A nanobody against a Pseudomonas DUF1652 domain-containing protein

The starting design was a 116-residue nanobody (VHH) set against helices and adjoining loops of a DUF1652 domain-containing protein from Pseudomonas. All structures and binding effects described here were computed, not measured in the laboratory.

Target sequence: MFLSALELRNIIESSFLPKRCQCTLSPDLSMTVKVYGDHQTDQVELQVSGIDASHLNSCREINGLIAGLRSDLAQNATSQPYAPRSKVV

Starting binder sequence: QVQLVESGGGLVQPGGRLRLSCAASGFTEGIVIMQWYRQSPGTERELVAAILVKYGDTDYGDSVKGRFTISRDNAKTTVYLEMNSLKPEDTATYYCSAYALLEDYWGRGTQVTVSS

Predicted complex (target, then binder):
């Protein structure tokens, strides 16, 4: 792996600032990314599990992951207001 | 408020060198990745170099590897592209980009022309 597990988590989590992001990486290199919206609540705006971090061996691959996650987050915000607990309008 | 300003472009002879700078300002959080891209008329935009700003890890496009070097200043707000052994095919507009604050930011570009 190009970066240590700690370094990779730090990069992913900082990529969503100012939003709070929690990145977890299991021993088998399966990654879960949670992005929260409001800093005063625990509402999750994006959660992606099962990311295979074993392929993150370059700046290009890491940037590609980040871009995909950003696109997913933007789609949630652009399509309609979405809270994980409800589906309105 | 957020800005990327490129500088250092110009006209140079084949085999010459140039150093491009990209100064980032107005970012309230740290920049994650900074990159140099280039584009000539009639071609697709091409990745030249990238740096993970916090850790200093770098990556290069195949056509420039060994000739170009990306680096950063101590404050991690300016990146440089040191271009050596320049060739006519390096002629392009060079763009700085930064990812931060959930957005991609782009400079206006600086022209590099390599010609005798």
């Amino acid at each position: 792996m190009f970066l240590s597990a700690l370094e990779l988590r730090n990069i992913i989590e900082s990529s969503f600032l100012p939003k709070r992001c929690q990145c977890t990486l299991s021993p088998d290199l399966s990654m879960t990314v949670k992005v929260y919206g409001d800093h005063q609540t625990d509402q999750v705006e994006l959660q992606v599990s099962g990311i295979d971090a074993s392929h993150l061996n370059s700046c290009r691959e890491i940037n590609g992951l980040i871009a995909g996650l950003r696109s997913d987050l933007a789609q949630n915000a652009t399509s309609q207001p979405y809270a994980p607990r409800s589906k309105v309008v | 408020q957020v800005q990327l300003v490129e500088s250092g472009g110009g006209l140079v002879q084949p085999g010459g060198r140039l150093r491009l700078s990209c100064a980032a300002s107005g970012f309230t959080e740290g920049i994650v990745i900074m990159q140099w891209y280039r584009q000539s008329p009639g071609t697709e935009r091409e990745l030249v170099a990238a740096i993970l700003v916090k850790y200093g890890d770098t990556d290069y496009g195949d056509s420039v590897k060994g000739r170009f070097t990306i680096s950063r200043d101590n404050a991690k707000t300016t990146v440089y592209l040191e271009m050596n052994s320049l060739k006519p095919e390096d002629t392009a507009t060079y763009y700085c980009s930064a990812y931060a604050l959930l957005e991609d930011y782009w400079g206006r570009g600086t022209q590099v022309t390599v010609s005798s």

Numbering is sequential along each chain and follows no antibody scheme. In the binder's CDR1, E29 lay against target L17, V32 against target I11 and S15, and I33 against target N63. CDR2 met the target's N-terminal region and C59, while framework L47 touched target R60. In CDR3, Y99, L102 and D104 covered a patch that included target S15, F16 and R70.

1. The effect of L52F with D104Q on predicted binding was negative. Binder L52 had rested against target L3 and C59, and D104 had formed a salt bridge with target R70. The mutant could not be placed reliably. The larger ring may have crowded its site, or the neutral amide may have been a poor substitute for the charge, but the swaps were not tested separately.

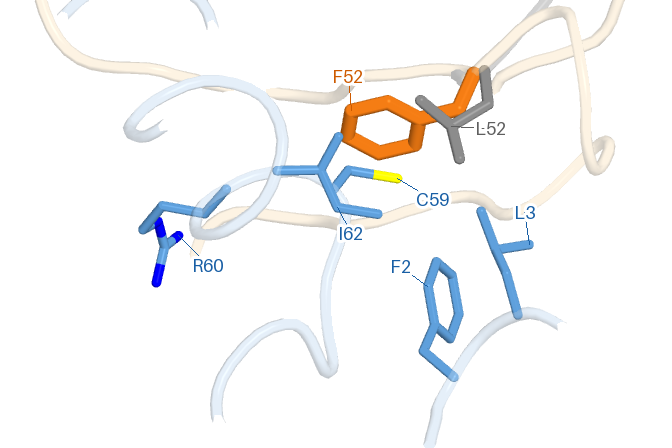
L52F overlaid on the earlier pose near target F2, L3, C59, R60 and I62, with the old side chain gray, the new one orange and target residues blue. In every panel, a dashed line is a polar contact in that particular model; the text follows the consensus of the predictions, so the two can differ.

2. Computationally, the binder carrying Y99R bound unfavorably compared with the current lead, still the starting design. Y99 in CDR3 had hydrogen-bonded to the backbone of target S15 and lain against target S15, I66 and R70. No dependable pose emerged with arginine, which plausibly sacrificed the ring's packing and brought a positive charge close to target R70.

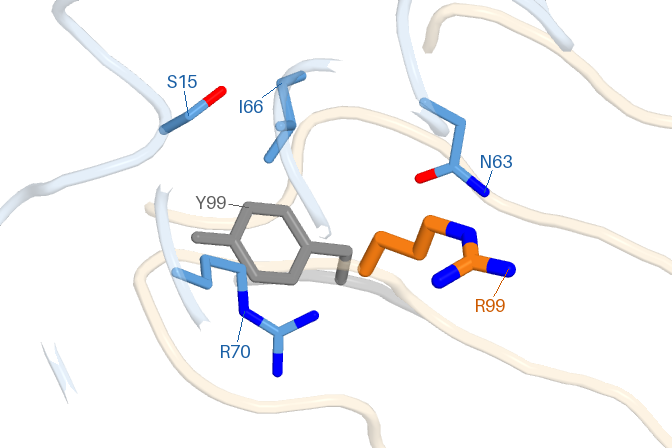
Y99R overlaid on the earlier pose, with target S15, N63, I66 and R70.

3. For L102M, predicted binding improved greatly. The CDR3 leucine had contacted target F16, K19 and L73. Methionine kept the first two, and its backbone formed a hydrogen bond with target R70; binder V32 also gained contact with target S14. The flexible, unbranched side chain may have let the loop settle while preserving hydrophobic contact. This mutant became the current lead.

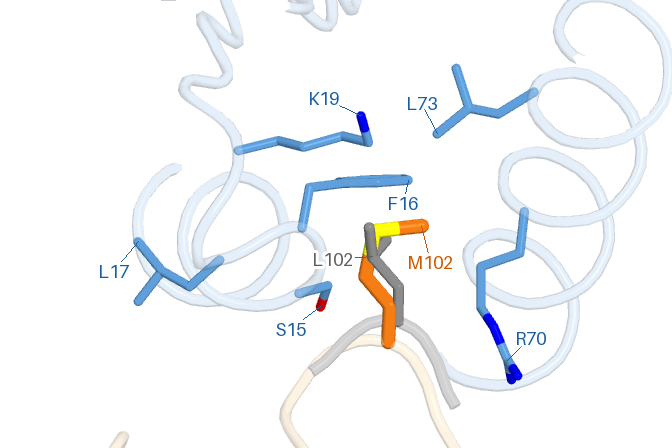
L102M with target S15, F16, L17, K19, R70 and L73.

4. The modelled effect of V32I with D57G on binding was neutral. In CDR1, isoleucine retained valine's contacts with target I11 and S14 and added target S15. In CDR2, D57 had leaned on target F2, whereas glycine only grazed target F2 and C59. A small gain may have offset a small loss, or neither swap mattered much. Neither was kept.

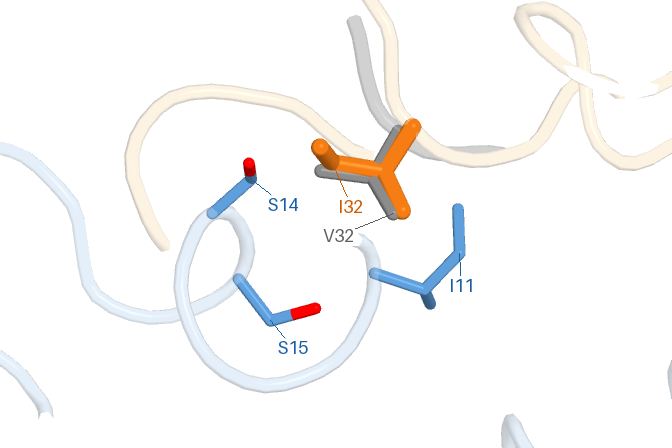
V32I with target I11, S14 and S15.

5. The M102Y mutant was predicted to bind far less favorably than the current lead. Binder M102 had engaged target F16 and K19 and, through its backbone, target R70; with tyrosine, the binder's placement was uncertain. Since both leucine and methionine had been accommodated, the rigid aromatic side chain was probably too bulky here.

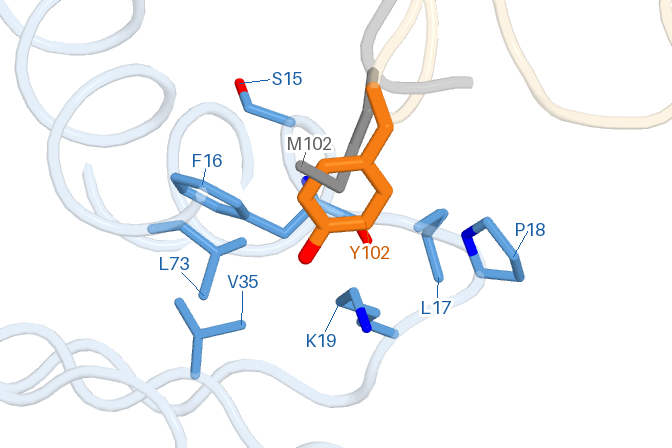
M102Y overlaid on the earlier pose, with target residues including F16, K19 and L73.

6. With Y55F and D59N, both in CDR2, computed binding deteriorated sharply. Y55 had lain along target E7, N10 and I11 and hydrogen-bonded to that asparagine, while D59 had touched target C59. The mutant had no well-defined pose. Removal of the tyrosine hydroxyl was a plausible cause, although loss of the aspartate's charge could also have contributed.

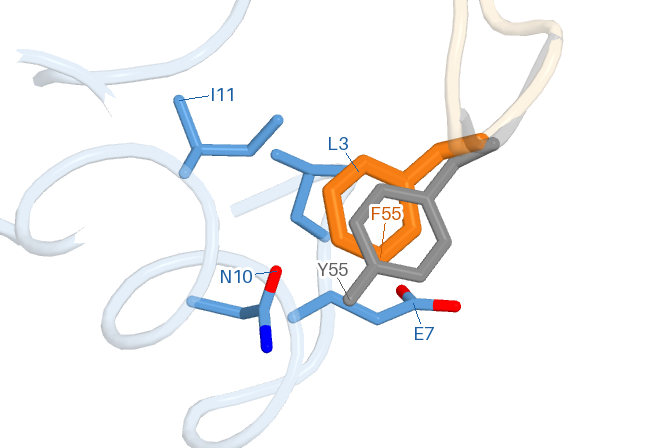
Y55F overlaid on the earlier pose, with target L3, E7, N10 and I11.

7. The effect of G30Y with I33L, both in CDR1, on predicted binding was positive. G30 had made no consistent contact, whereas tyrosine reached target L17. Leucine met target N63, as isoleucine had. Covering a hydrophobic loop residue with a ring may have helped, as may leucine's different branching, so the gain could be assigned only to the pair. Both swaps entered the current lead.

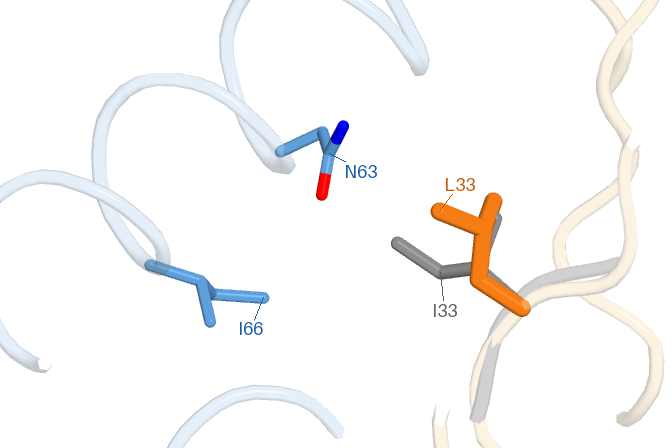
I33L with target N63 and I66.

8. Computationally, the binder carrying L52K bound much less favorably than the current lead. L52 in CDR2 had sat against target C59, and the lysine mutant could not be positioned with confidence. A likely explanation was the cost of placing a charge on a largely nonpolar patch.

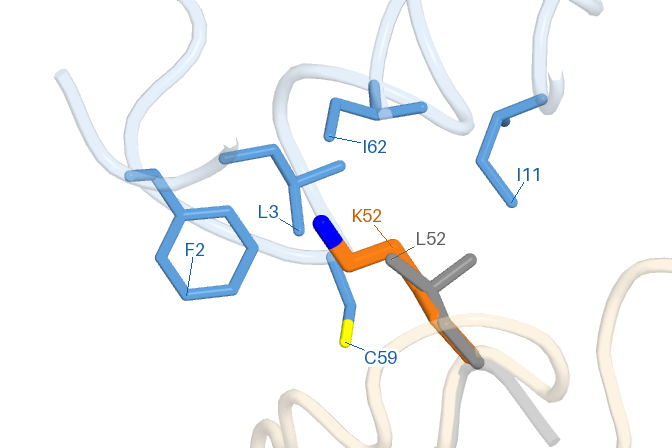
L52K overlaid on the earlier pose, with target F2, L3, I11, C59 and I62.

9. For Y30F with L33G, predicted binding fell steeply. These CDR1 positions had contacted target L17 and N63, respectively, and no reliable arrangement was found after the swaps. Phenylalanine preserved the ring, whereas glycine removed a whole side chain and allowed more backbone freedom. L33G was therefore the likelier cause, though it was not tested alone.

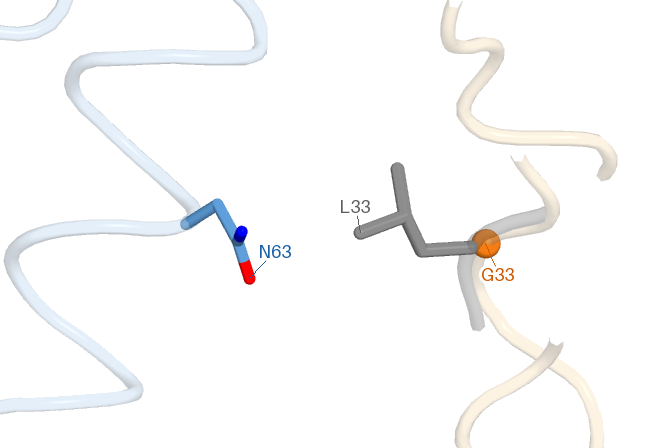
L33G overlaid on the earlier pose, with target N63.

10. The computed effect of L101F on binding was negative. This CDR3 position only brushed target L17 and P18, whether it held leucine or phenylalanine. The contacts did not explain the decline.

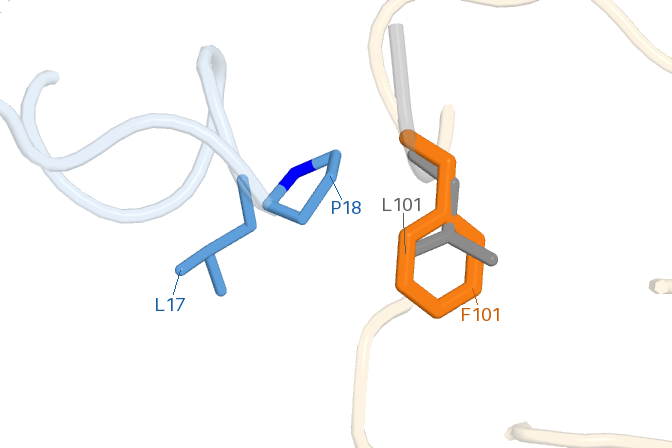
L101F with target L17 and P18.

11. In the model, the L52S mutant bound far less favorably than the current lead. Leucine had contacted target C59, but serine left the binder without a trustworthy pose. A small polar residue had now fared as poorly as a long charged one, suggesting that the position needed nonpolar bulk.

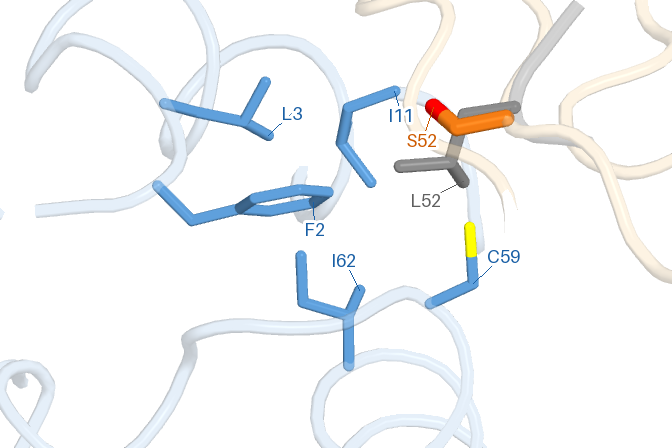
L52S overlaid on the earlier pose, with target F2, L3, I11, C59 and I62.

12. With Y55K, predicted binding deteriorated greatly. In the current lead, this CDR2 tyrosine spanned target L3, E7, N10 and I11. Lysine might have been expected to pair with target E7, yet no convincing pose resulted. Its slender, charged chain probably could not replace a broad ring lying against the helix.

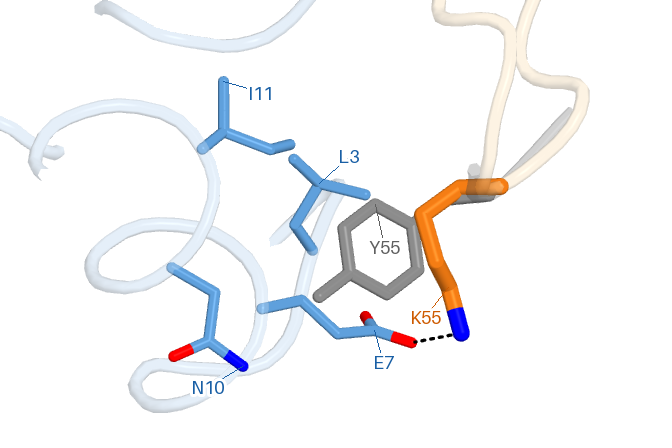
Y55K with target L3, E7, N10 and I11.

13. The effect of D57M on modelled binding was positive. The CDR2 aspartate had contacted only target F2, whereas methionine reached target F2, L3, N57, S58 and C59. A longer, nonpolar side chain appeared to bridge the target's hydrophobic N-terminus and the segment around its C59, which the glycine tried earlier could not do. The swap was carried into the current lead.

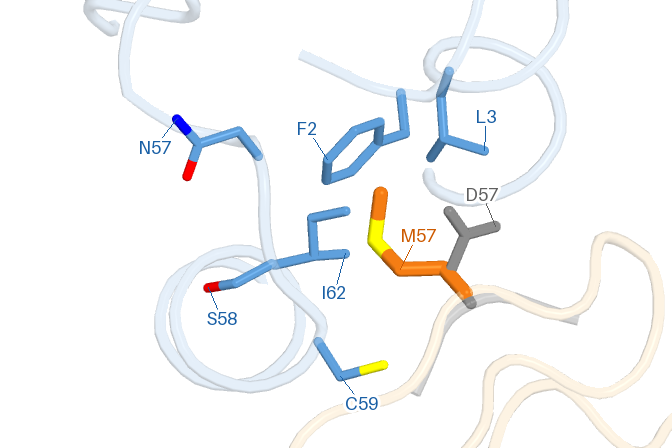
D57M with target F2, L3, N57, S58, C59 and I62.

14. Computationally, the binder carrying L101I bound unfavorably compared with the current lead. Like leucine, isoleucine made only glancing contact with target L17 and P18. Elsewhere, binder M57 lost its contact with target F2. Branching near the backbone may have shifted CDR3 and the binder's seating, but the local contacts offered no clear cause.

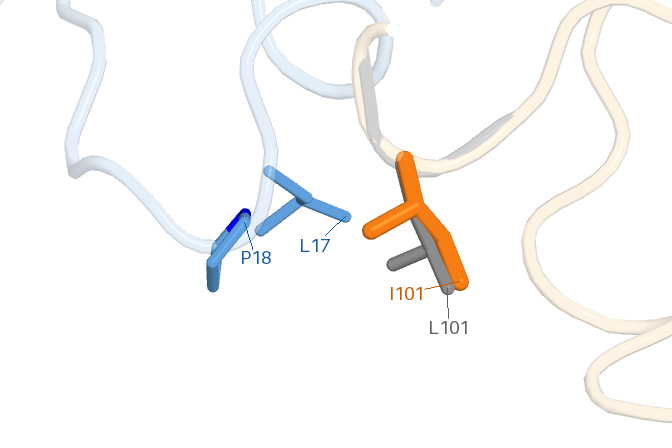
L101I with target L17 and P18.

15. For L52Q, predicted binding worsened greatly. Glutamine lay against target I11 instead of target C59. Binder L33 and A50 also lost contact with that cysteine, and binder V32 with target S14. Binder D59 gained packing and a salt bridge with target R70's fellow helix residue R60, which did not compensate. As with lysine and serine, a polar replacement seemed to disrupt the nonpolar cluster around target C59.

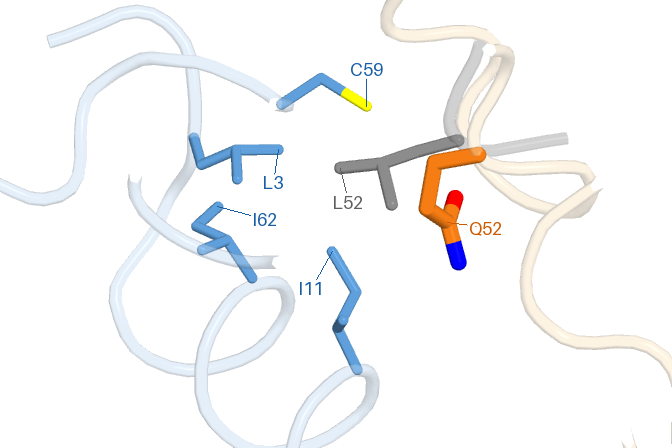
L52Q with target L3, I11, C59 and I62.

16. The predicted effect of L33M with Y99L on binding was negative. In CDR1, methionine kept leucine's contacts with target C59 and N63. In CDR3, L99 retained only target I66, losing tyrosine's contacts with target S15 and R70 and its hydrogen bond to the S15 backbone. These losses pointed to Y99L, in keeping with the Y99R result, although L33M could have contributed.

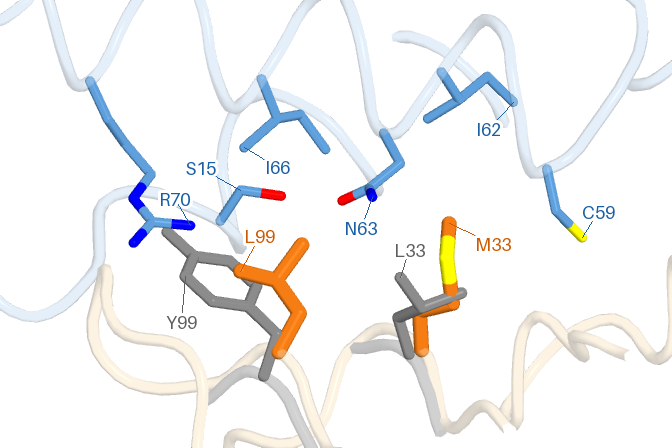
Y99L and L33M with target S15, C59, I62, N63, I66 and R70.

The best design overall was mutant 13, which carried G30Y, I33L, D57M and L102M. It was predicted to bind far better than the starting design, and its interface was modelled with confidence.

Final binder sequence: QVQLVESGGGLVQPGGRLRLSCAASGFTEYIVLMQWYRQSPGTERELVAAILVKYGMTDYGDSVKGRFTISRDNAKTTVYLEMNSLKPEDTATYYCSAYALMEDYWGRGTQVTVSS

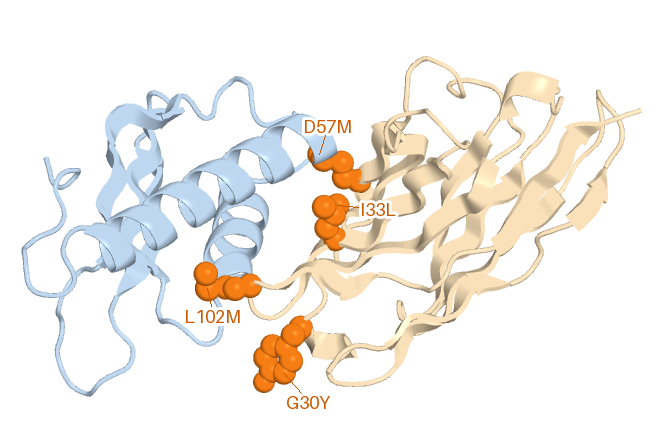
The final complex, with the target pale blue, the binder pale orange and the side chains that differ from the start as orange spheres.

Against this target, the predictions favored nonpolar side chains around target C59: binder L33, A50 and especially L52, with a flexible M57 extending to target F2 and L3. They also favored tyrosines that combined ring packing with a hydrogen bond, from binder Y55 to target N10 and from binder Y99 to the backbone of target S15. Methionine suited binder position 102 beside target F16, and binder D104 retained its salt bridge with target R70, though it was never changed alone. Binder Y30, beside target L17, was favored jointly with L33.

The predictions argued against polar or charged residues at binder position 52, lysine at 55, arginine at 99 and tyrosine at 102, and less directly against glycine at 33. Binder position 101 fared better with leucine than with phenylalanine or isoleucine, despite its marginal contact with the target.